Mutating a minibinder against a putative Schistosoma smile protein

Target, the putative smile protein from Schistosoma (possibly one domain of it): MVDYEIRLWCVVRPSHIKSYLLLGDIELTEKANIKLAKQYFEEALKLDPKNIQAKHNLCVALADEDKLEQSESCLLEAIAMEPKPQNHLLQHLEIIRGRLHSRGRHTYTKLKNVN

Starting binder: DRLLKLLKLMDELMSYMKYLVKKIARIMYRRLKNGDDPKPDDEDDEELDKLLDLANEARQYYRSLKLELKDLEDKKDKDKDKDKDKDKDKDKKD

The two are predicted to dock like this:
Amino acid sequence: MVDYEIRLWCVVRPSHIKSYLLLGDIELTEKANIKLAKQYFEEALKLDPKNIQAKHNLCVALADEDKLEQSESCLLEAIAMEPKPQNHLLQHLEIIRGRLHSRGRHTYTKLKNVN
Amino acid sequence: DRLLKLLKLMDELMSYMKYLVKKIARIMYRRLKNGDDPKPDDEDDEELDKLLDLANEARQYYRSLKLELKDLEDKKDKDKDKDKDKDKDKDKKD
Repeated sequence: MVDYEIRLWCVVRPSHIKSYLLLGDIELTEKANIKLAKQYFEEALKLDPKNIQAKHNLCVALADEDKLEQSESCLLEAIAMEPKPQNHLLQHLEIIRGRLHSRGRHTYTKLKNVN
Repeated sequence: DRLLKLLKLMDELMSYMKYLVKKIARIMYRRLKNGDDPKPDDEDDEELDKLLDLANEARQYYRSLKLELKDLEDKKDKDKDKDKDKDKDKDKKD
């Protein structure tokens, strides 16, 4: 099992953020194990709370769980982490808000051009 | 067809990501077997870092394609609902 060595690496090197991100990605994209993927991304955030990549990955995992309101809040937090928002975060937020609007959950919390 | 192109690109990218993971795991196994602390600028550490960056880039591209796929699926459903609403709306003609 190819991810065994990466998991062992994290035990021996518990502060190696890139390995946690990789393990989370494997769980999310190859194994569809959203819960374990979130745990790895959360470990990366414990090590570096300002890691945008880890935060964004967590937001994506929430959307994959169909927790769209939590994913929206997560993306807003990721956007607030930098003075100039990254374009891909804004694009992902727009998609999540479109899905929320289609479900009727977001009609009165729609963006009012807040910058 | 854009949908078919997206699915093919995502499959190819998944294969590439799996290839990168195999290379990364091999290097990590070698380092763990040798019992050494990772050293900066070691040949294996340098290759490992490059591979991790490549894997991160590939994952970001894959995620972008996956979101586009979901957006296309949502648009298809909206177009169906929009057509039904247009048939009911006062400014439409059947």

All structures here are computed, and every effect on binding is a prediction drawn from them rather than a measurement.

1. Q: Does M28->R undermine what the starting binder already does well against the target? A: Yes, it is predicted to undermine it severely. In the binder's first helix, M28 rests against target I6 and W9. With arginine there, the complex cannot be modelled with confidence. The likely reason is that a charged group is costly to bury against these hydrophobic side chains. The starting binder remains the working design.

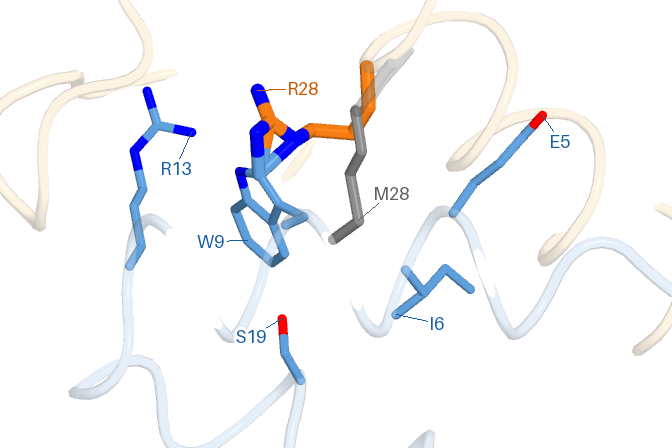
M28->R, with the old side chain in gray, the new one in orange, and target E5, I6, W9, R13 and S19 in blue. Only one of the repeated predictions is pictured each time, with dashes for its possible hydrogen bonds; a bond that most other predictions lack is treated as absent in the text.

2. Q: Is the A25->M/Y29->H variant predicted to be a stronger binder than the working design? A: No, it is predicted to be equivalent. Binder A25 touches target V2, while methionine also reaches D3, E5 and I6. Histidine keeps the tyrosine's contact with target E5 and adds a hydrogen bond to it. Losses elsewhere, including the salt bridge from binder K66 to target D64, may offset these gains. Neither mutation is kept.

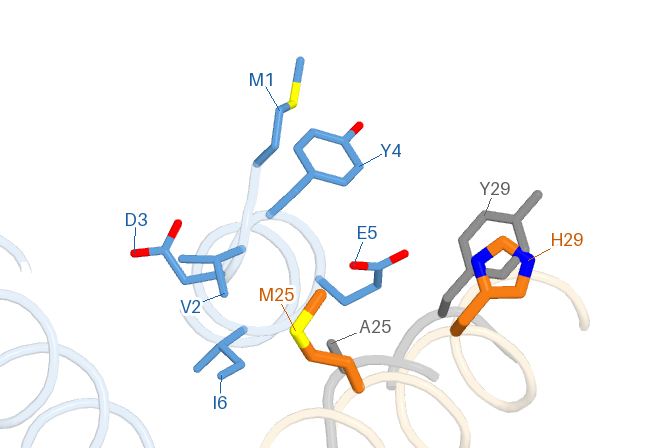
A25->M/Y29->H beside the target stretch from M1 to I6.

3. Q: True or false: R63->Y would cost the binder some of its predicted binding. A: False; it is predicted to gain binding. In the binder's second helix, R63 hydrogen-bonds to target N57 and lies against V60. Tyrosine keeps the V60 contact, adds packing against target D25, L28 and T29, and hydrogen-bonds to D25 instead. A broad ring with a polar tip seems to suit this partly hydrophobic patch. R63->Y joins the working design.

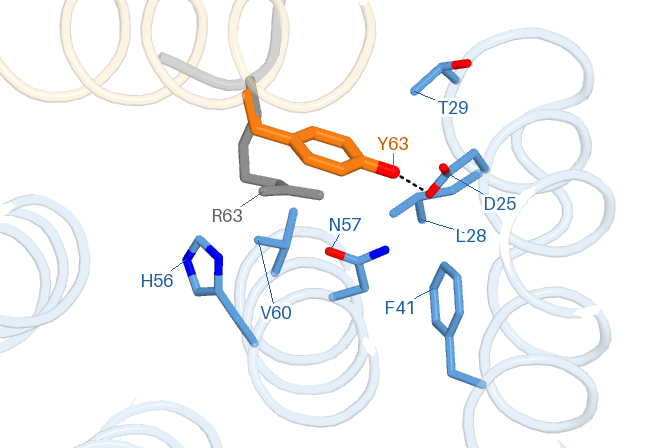
R63->Y among target residues including D25, L28, T29, N57 and V60.

4. Q: What happens to binding of the target when the binder carries L52->P? A: Modelled binding deteriorates. Proline touches target K18 and L22 just as leucine does, but it lacks the backbone NH that a helix needs for hydrogen bonding. It may distort the second helix, which would fit the loss of binder Y63's hydrogen bond to target D25 farther along. The working design keeps L52.

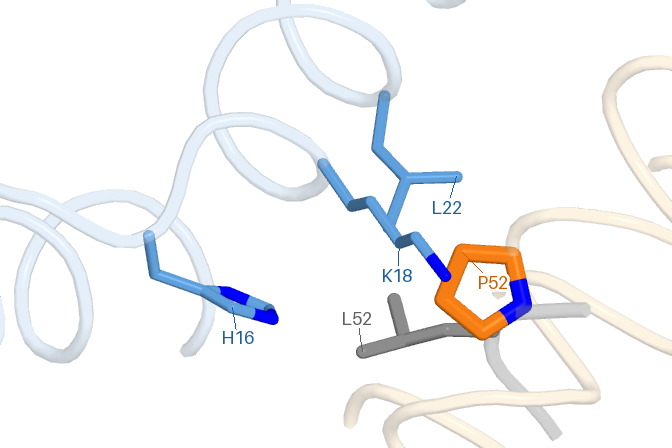
L52->P next to target H16, K18 and L22.

5. Q: Assume D81->A is introduced. Is binding to the target predicted to drop? A: No, it is predicted to stay level. Position 81 lies far along the binder's second helix, where neither aspartate nor alanine makes lasting contact with the target. A new contact between binder K78 and target S102 brings no evident benefit, and the mutation is not carried forward.

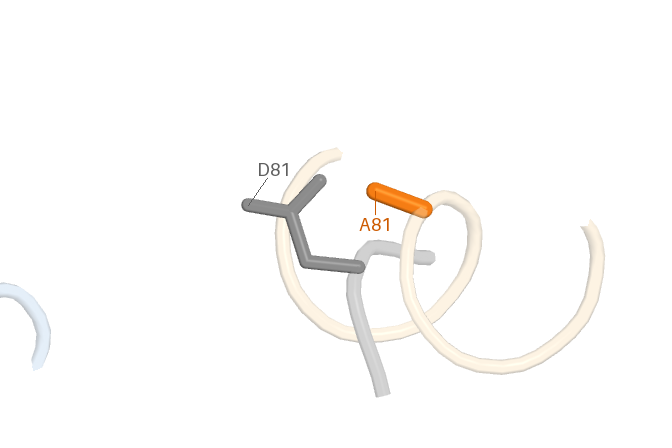
D81->A, with the old binder laid onto the new pose and no target residue near enough to draw.

6. Q: Should I expect Y16->I/R59->A to leave binding to the target intact, or change it? A: Expect a change for the better. Binder position 16 has no steady partner on the target before or after. Binder R59 lies against target D25, hydrogen-bonds to T29 and forms a salt bridge with E30. Alanine keeps only the D25 contact, and binder K18 now pairs with target E30. A smaller residue at 59 may relieve crowding, but neither mutation is tested alone, so the credit belongs to the pair. Both join the working design.

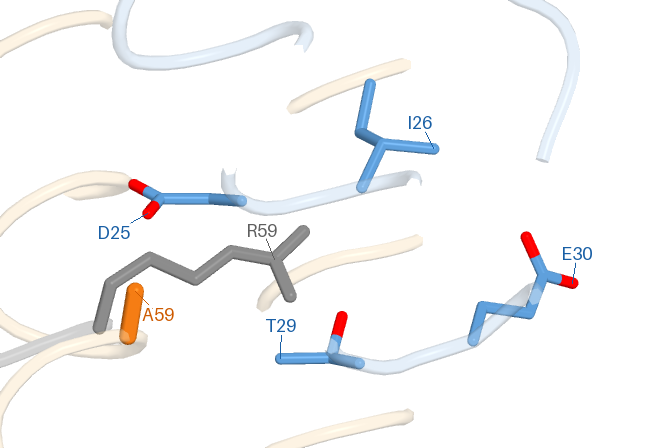
R59->A facing target D25, I26, T29 and E30.

7. Q: Does Y62->R undermine what the working design already does well against the target? A: Yes, the prediction is that it does. Binder Y62, in the second helix, rests on target T29. Arginine keeps that contact and adds a hydrogen bond to T29 and a salt bridge with target D25, but binder M14 and K18 lose their hold on target E30. The new polar bonds apparently do not make up for the missing ring and those lost contacts. Y62 stays.

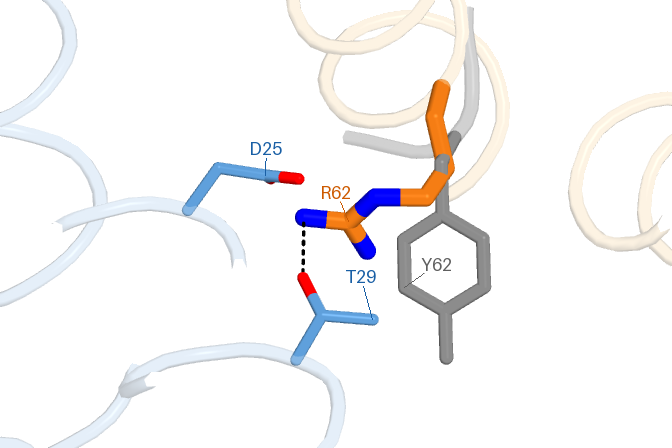
Y62->R alongside target D25 and T29.

8. Q: Is the M14->L/D94->N variant expected to be a stronger binder than the working design? A: No, its computed binding is about the same. In the first helix, leucine covers target T29 and E30 much as methionine does, one hydrophobic side chain standing in for another. Position 94, at the binder's tail, has no persistent target contact in either form. The working design is unchanged.

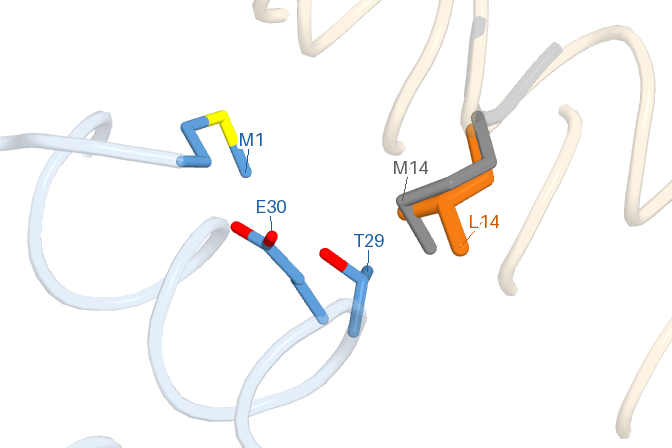
M14->L near target M1, T29 and E30.

9. Q: True or false: R31->K/Y62->H would cost the binder some of its predicted binding. A: False; binding is retained in the model. Binder R31, in the first helix, lies on target W9 and close to the like charge of target R13. Lysine keeps W9 without that close approach, and histidine takes over the tyrosine's contact with target T29. Any relief from repulsion may be balanced by the lost salt bridge between binder K18 and target E30. Neither mutation is adopted.

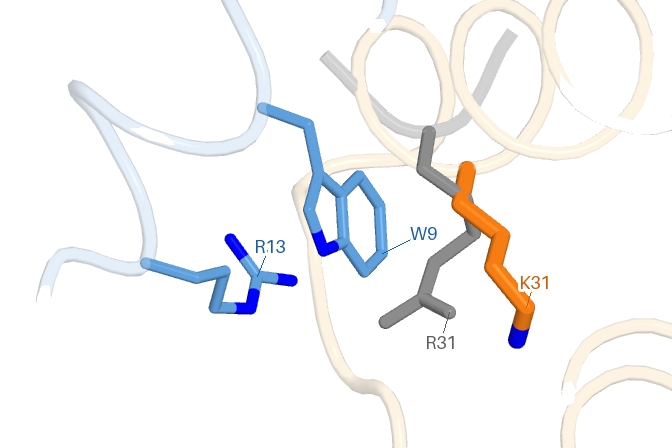
R31->K beside target W9 and R13.

10. Q: What happens to binding of the target when the binder carries L48->F/Y63->F? A: Binding is predicted to deteriorate. At 48, in the second helix, phenylalanine keeps the leucine's contact with target W9 and adds H16. At 63, the ring still meets target L28, T29 and V60, but without a hydroxyl it cannot hydrogen-bond to D25. Salt bridges from binder K18 to target E30 and from binder D49 to target K18 also disappear. The missing hydroxyl, the extra bulk at 48, or both could be responsible. Both mutations are dropped.

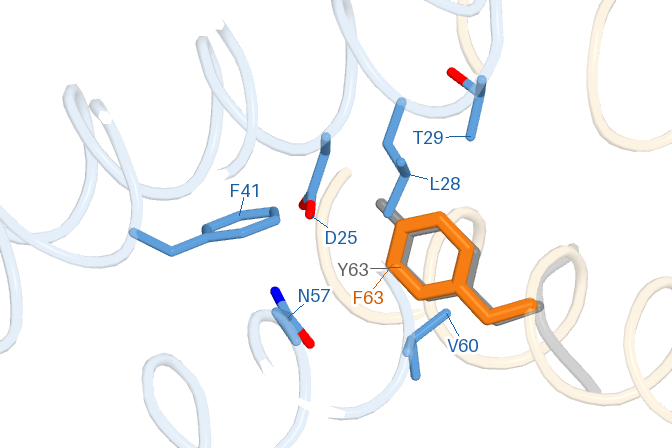
Y63->F among target residues including D25, L28, T29 and V60.

11. Q: Assume D45->E is introduced. Is binding to the target predicted to drop? A: No, it is predicted to hold steady. Binder D45, early in the second helix, only grazes target R13, whereas the longer glutamate forms a salt bridge with it. Such pairs often yield little because water competes for both charges, and here binder K70 also comes near the like charge of target R99. The working design keeps D45.

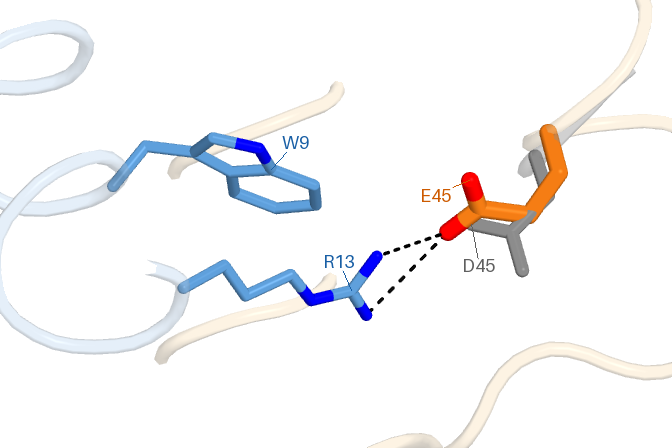
D45->E with target W9 and R13.

12. Q: Should I expect A59->K to leave binding to the target intact, or change it? A: Expect a change for the worse. Alanine simply sits against target D25, while lysine adds a salt bridge to it and a hydrogen bond to target N57. However, binder M14 loses touch with target E30, and binder D49 loses its salt bridge with target K18. This suggests that a long side chain at 59 unsettles the wider fit even when its charge is complementary. A59 stays.

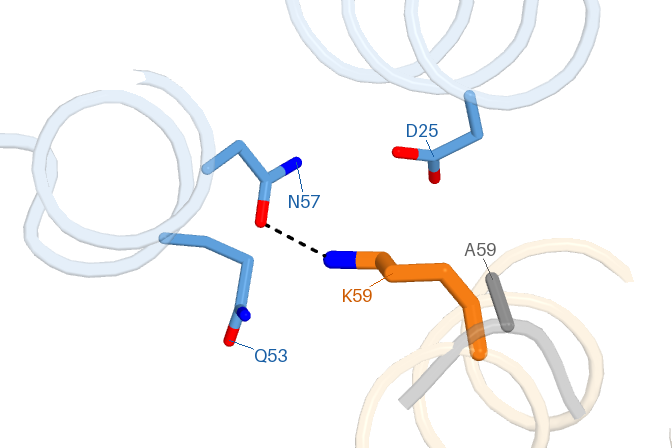
A59->K facing target D25, Q53 and N57.

13. Q: Does Y29->W/Y62->F undermine what the working design already does well against the target? A: No, it is predicted to keep pace. Tryptophan lies against target E5 and phenylalanine against target T29, as the two tyrosines do. Both positions appear to accept other aromatic rings, with no evident need for a hydroxyl. The variant is set aside.

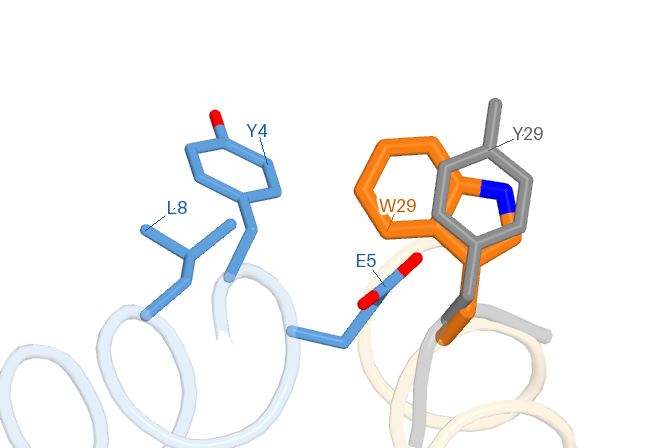
Y29->W near target Y4, E5 and L8.

14. Q: Is the D53->S/A59->E variant predicted to be a stronger binder than the working design? A: No, it is predicted to be far weaker. In the working design, binder D53 forms a salt bridge with target K18, and A59 touches target D25. The variant yields no reliable bound structure, so its contacts are unknown. Serine removes a favorable charge, and glutamate would put a larger, negative side chain beside the negative D25. Either could contribute, and neither is kept.

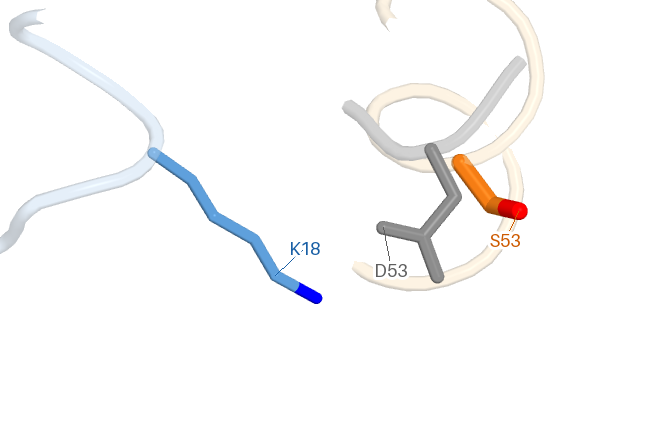
D53->S near target K18, with the variant laid onto the earlier design's pose.

15. Q: True or false: L72->A would cost the binder some of its predicted binding. A: False; predicted binding is retained. Neither leucine nor alanine at this second-helix position steadily engages the target. The salt bridge from binder K18 to target E30 is lost, a distant change that the local contacts do not explain. L72 remains in the working design.

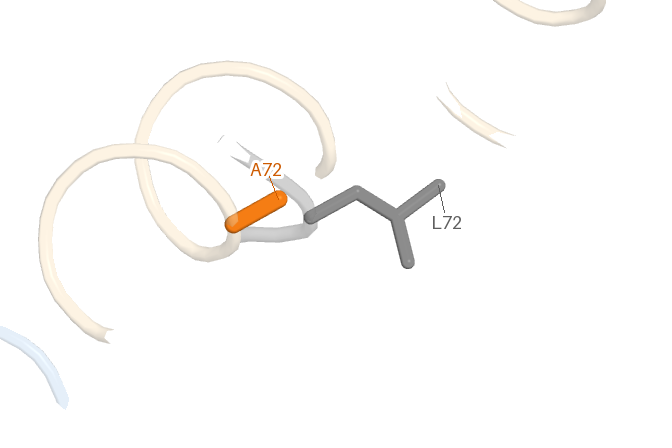
L72->A, with no target residue close enough to be drawn.

16. Q: What happens to binding of the target when the binder carries L32->M/Y62->W? A: Modelled binding stays about level. Binder L32, late in the first helix, nestles against target L8, W9 and V12, and methionine keeps L8 and W9. Tryptophan at 62 preserves the contact with target T29. Binder Q60 leaves target Q53 and, along with binder Y61, meets target H88, so gains and losses may cancel. Neither mutation is carried forward.

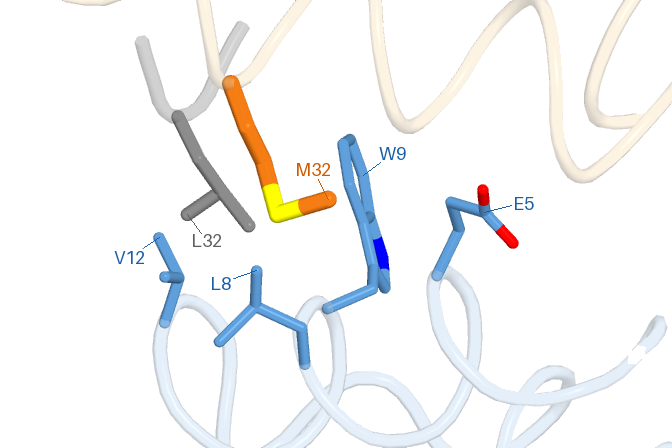
L32->M beside target E5, L8, W9 and V12.

17. Q: Assume N56->A/Y62->W is introduced. Is binding to the target predicted to drop? A: No, it is predicted to stay level. Binder N56, in the second helix, rests against target Q53, while alanine only brushes Q53 and D25. Tryptophan again covers target T29. Binder Q60 also loses its packing with target Q53 and its hydrogen bond to N57, which suggests that these polar contacts contribute little. The working design stays as it is.

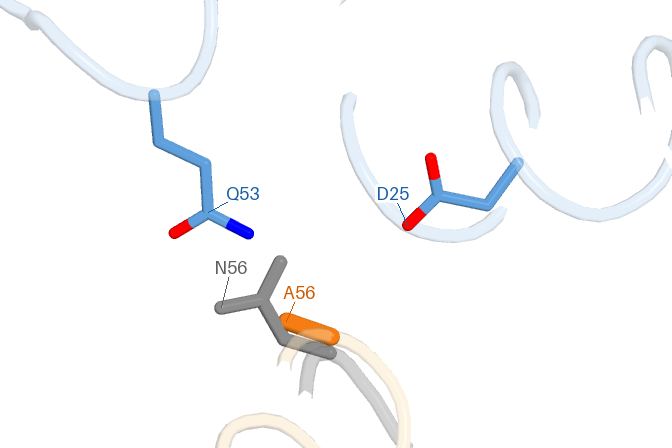
N56->A near target D25 and Q53.

18. Q: Should I expect Y62->W alone to leave binding to the target intact, or change it? A: Expect binding to remain intact. Tryptophan rests on target T29 as tyrosine does, and its larger ring finds no additional partner. Extra aromatic surface seems to be tolerated here without being useful. Y62 is retained.

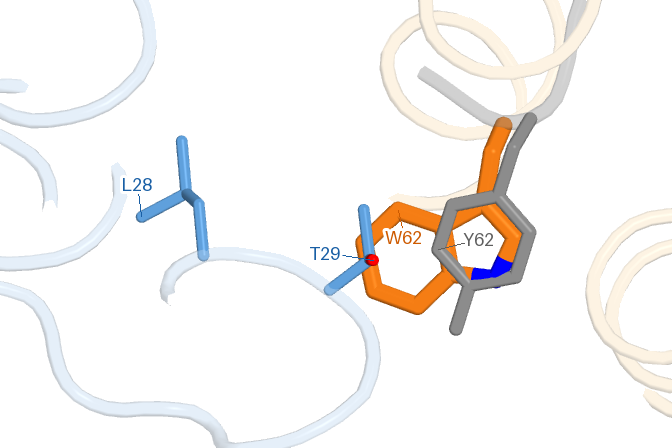
Y62->W alongside target L28 and T29.

The best design overall carries Y16->I/R59->A/R63->Y. It is predicted to bind far better than the starting binder, and its interface is modelled with confidence.

Final binder: DRLLKLLKLMDELMSIMKYLVKKIARIMYRRLKNGDDPKPDDEDDEELDKLLDLANEAAQYYYSLKLELKDLEDKKDKDKDKDKDKDKDKDKKD

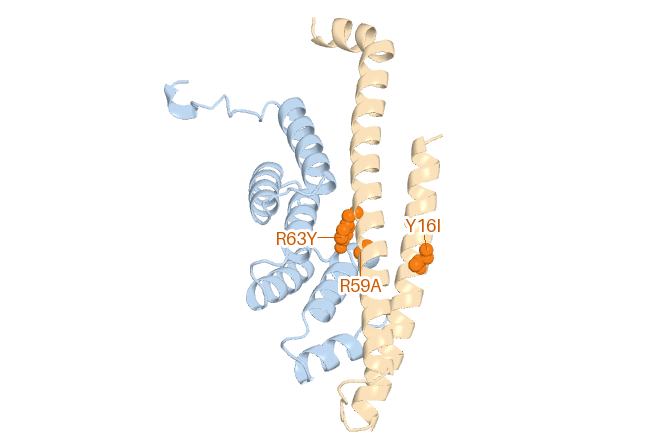
The whole final complex, with the target in pale blue, the binder in pale orange, and side chains that differ from the start as orange spheres.

Against this target, the predictions favor a binder with hydrophobic side chains around target W9, supplied by binder M28, L32 and L48, and against target L22, supplied by binder I24 and L52. They favor tyrosine at binder position 63, where the ring covers target L28, T29 and V60 and the hydroxyl bonds to D25. At 59, the small alanine fares best of the residues tried. At 62, tyrosine, phenylalanine, histidine and tryptophan all appear acceptable. The best design also keeps complementary charges, with binder D49 and D53 facing target K18, binder K66 facing target D64, and binder D74 facing target R99, although none is tested alone.

The predictions argue against arginine at binder position 28 or 62, proline at 52, and long charged side chains at 59. They also disfavor L48->F/Y63->F and D53->S/A59->E as pairs. Added salt bridges are no guarantee of better predicted binding, so weigh each new contact against what the rest of the interface gives up.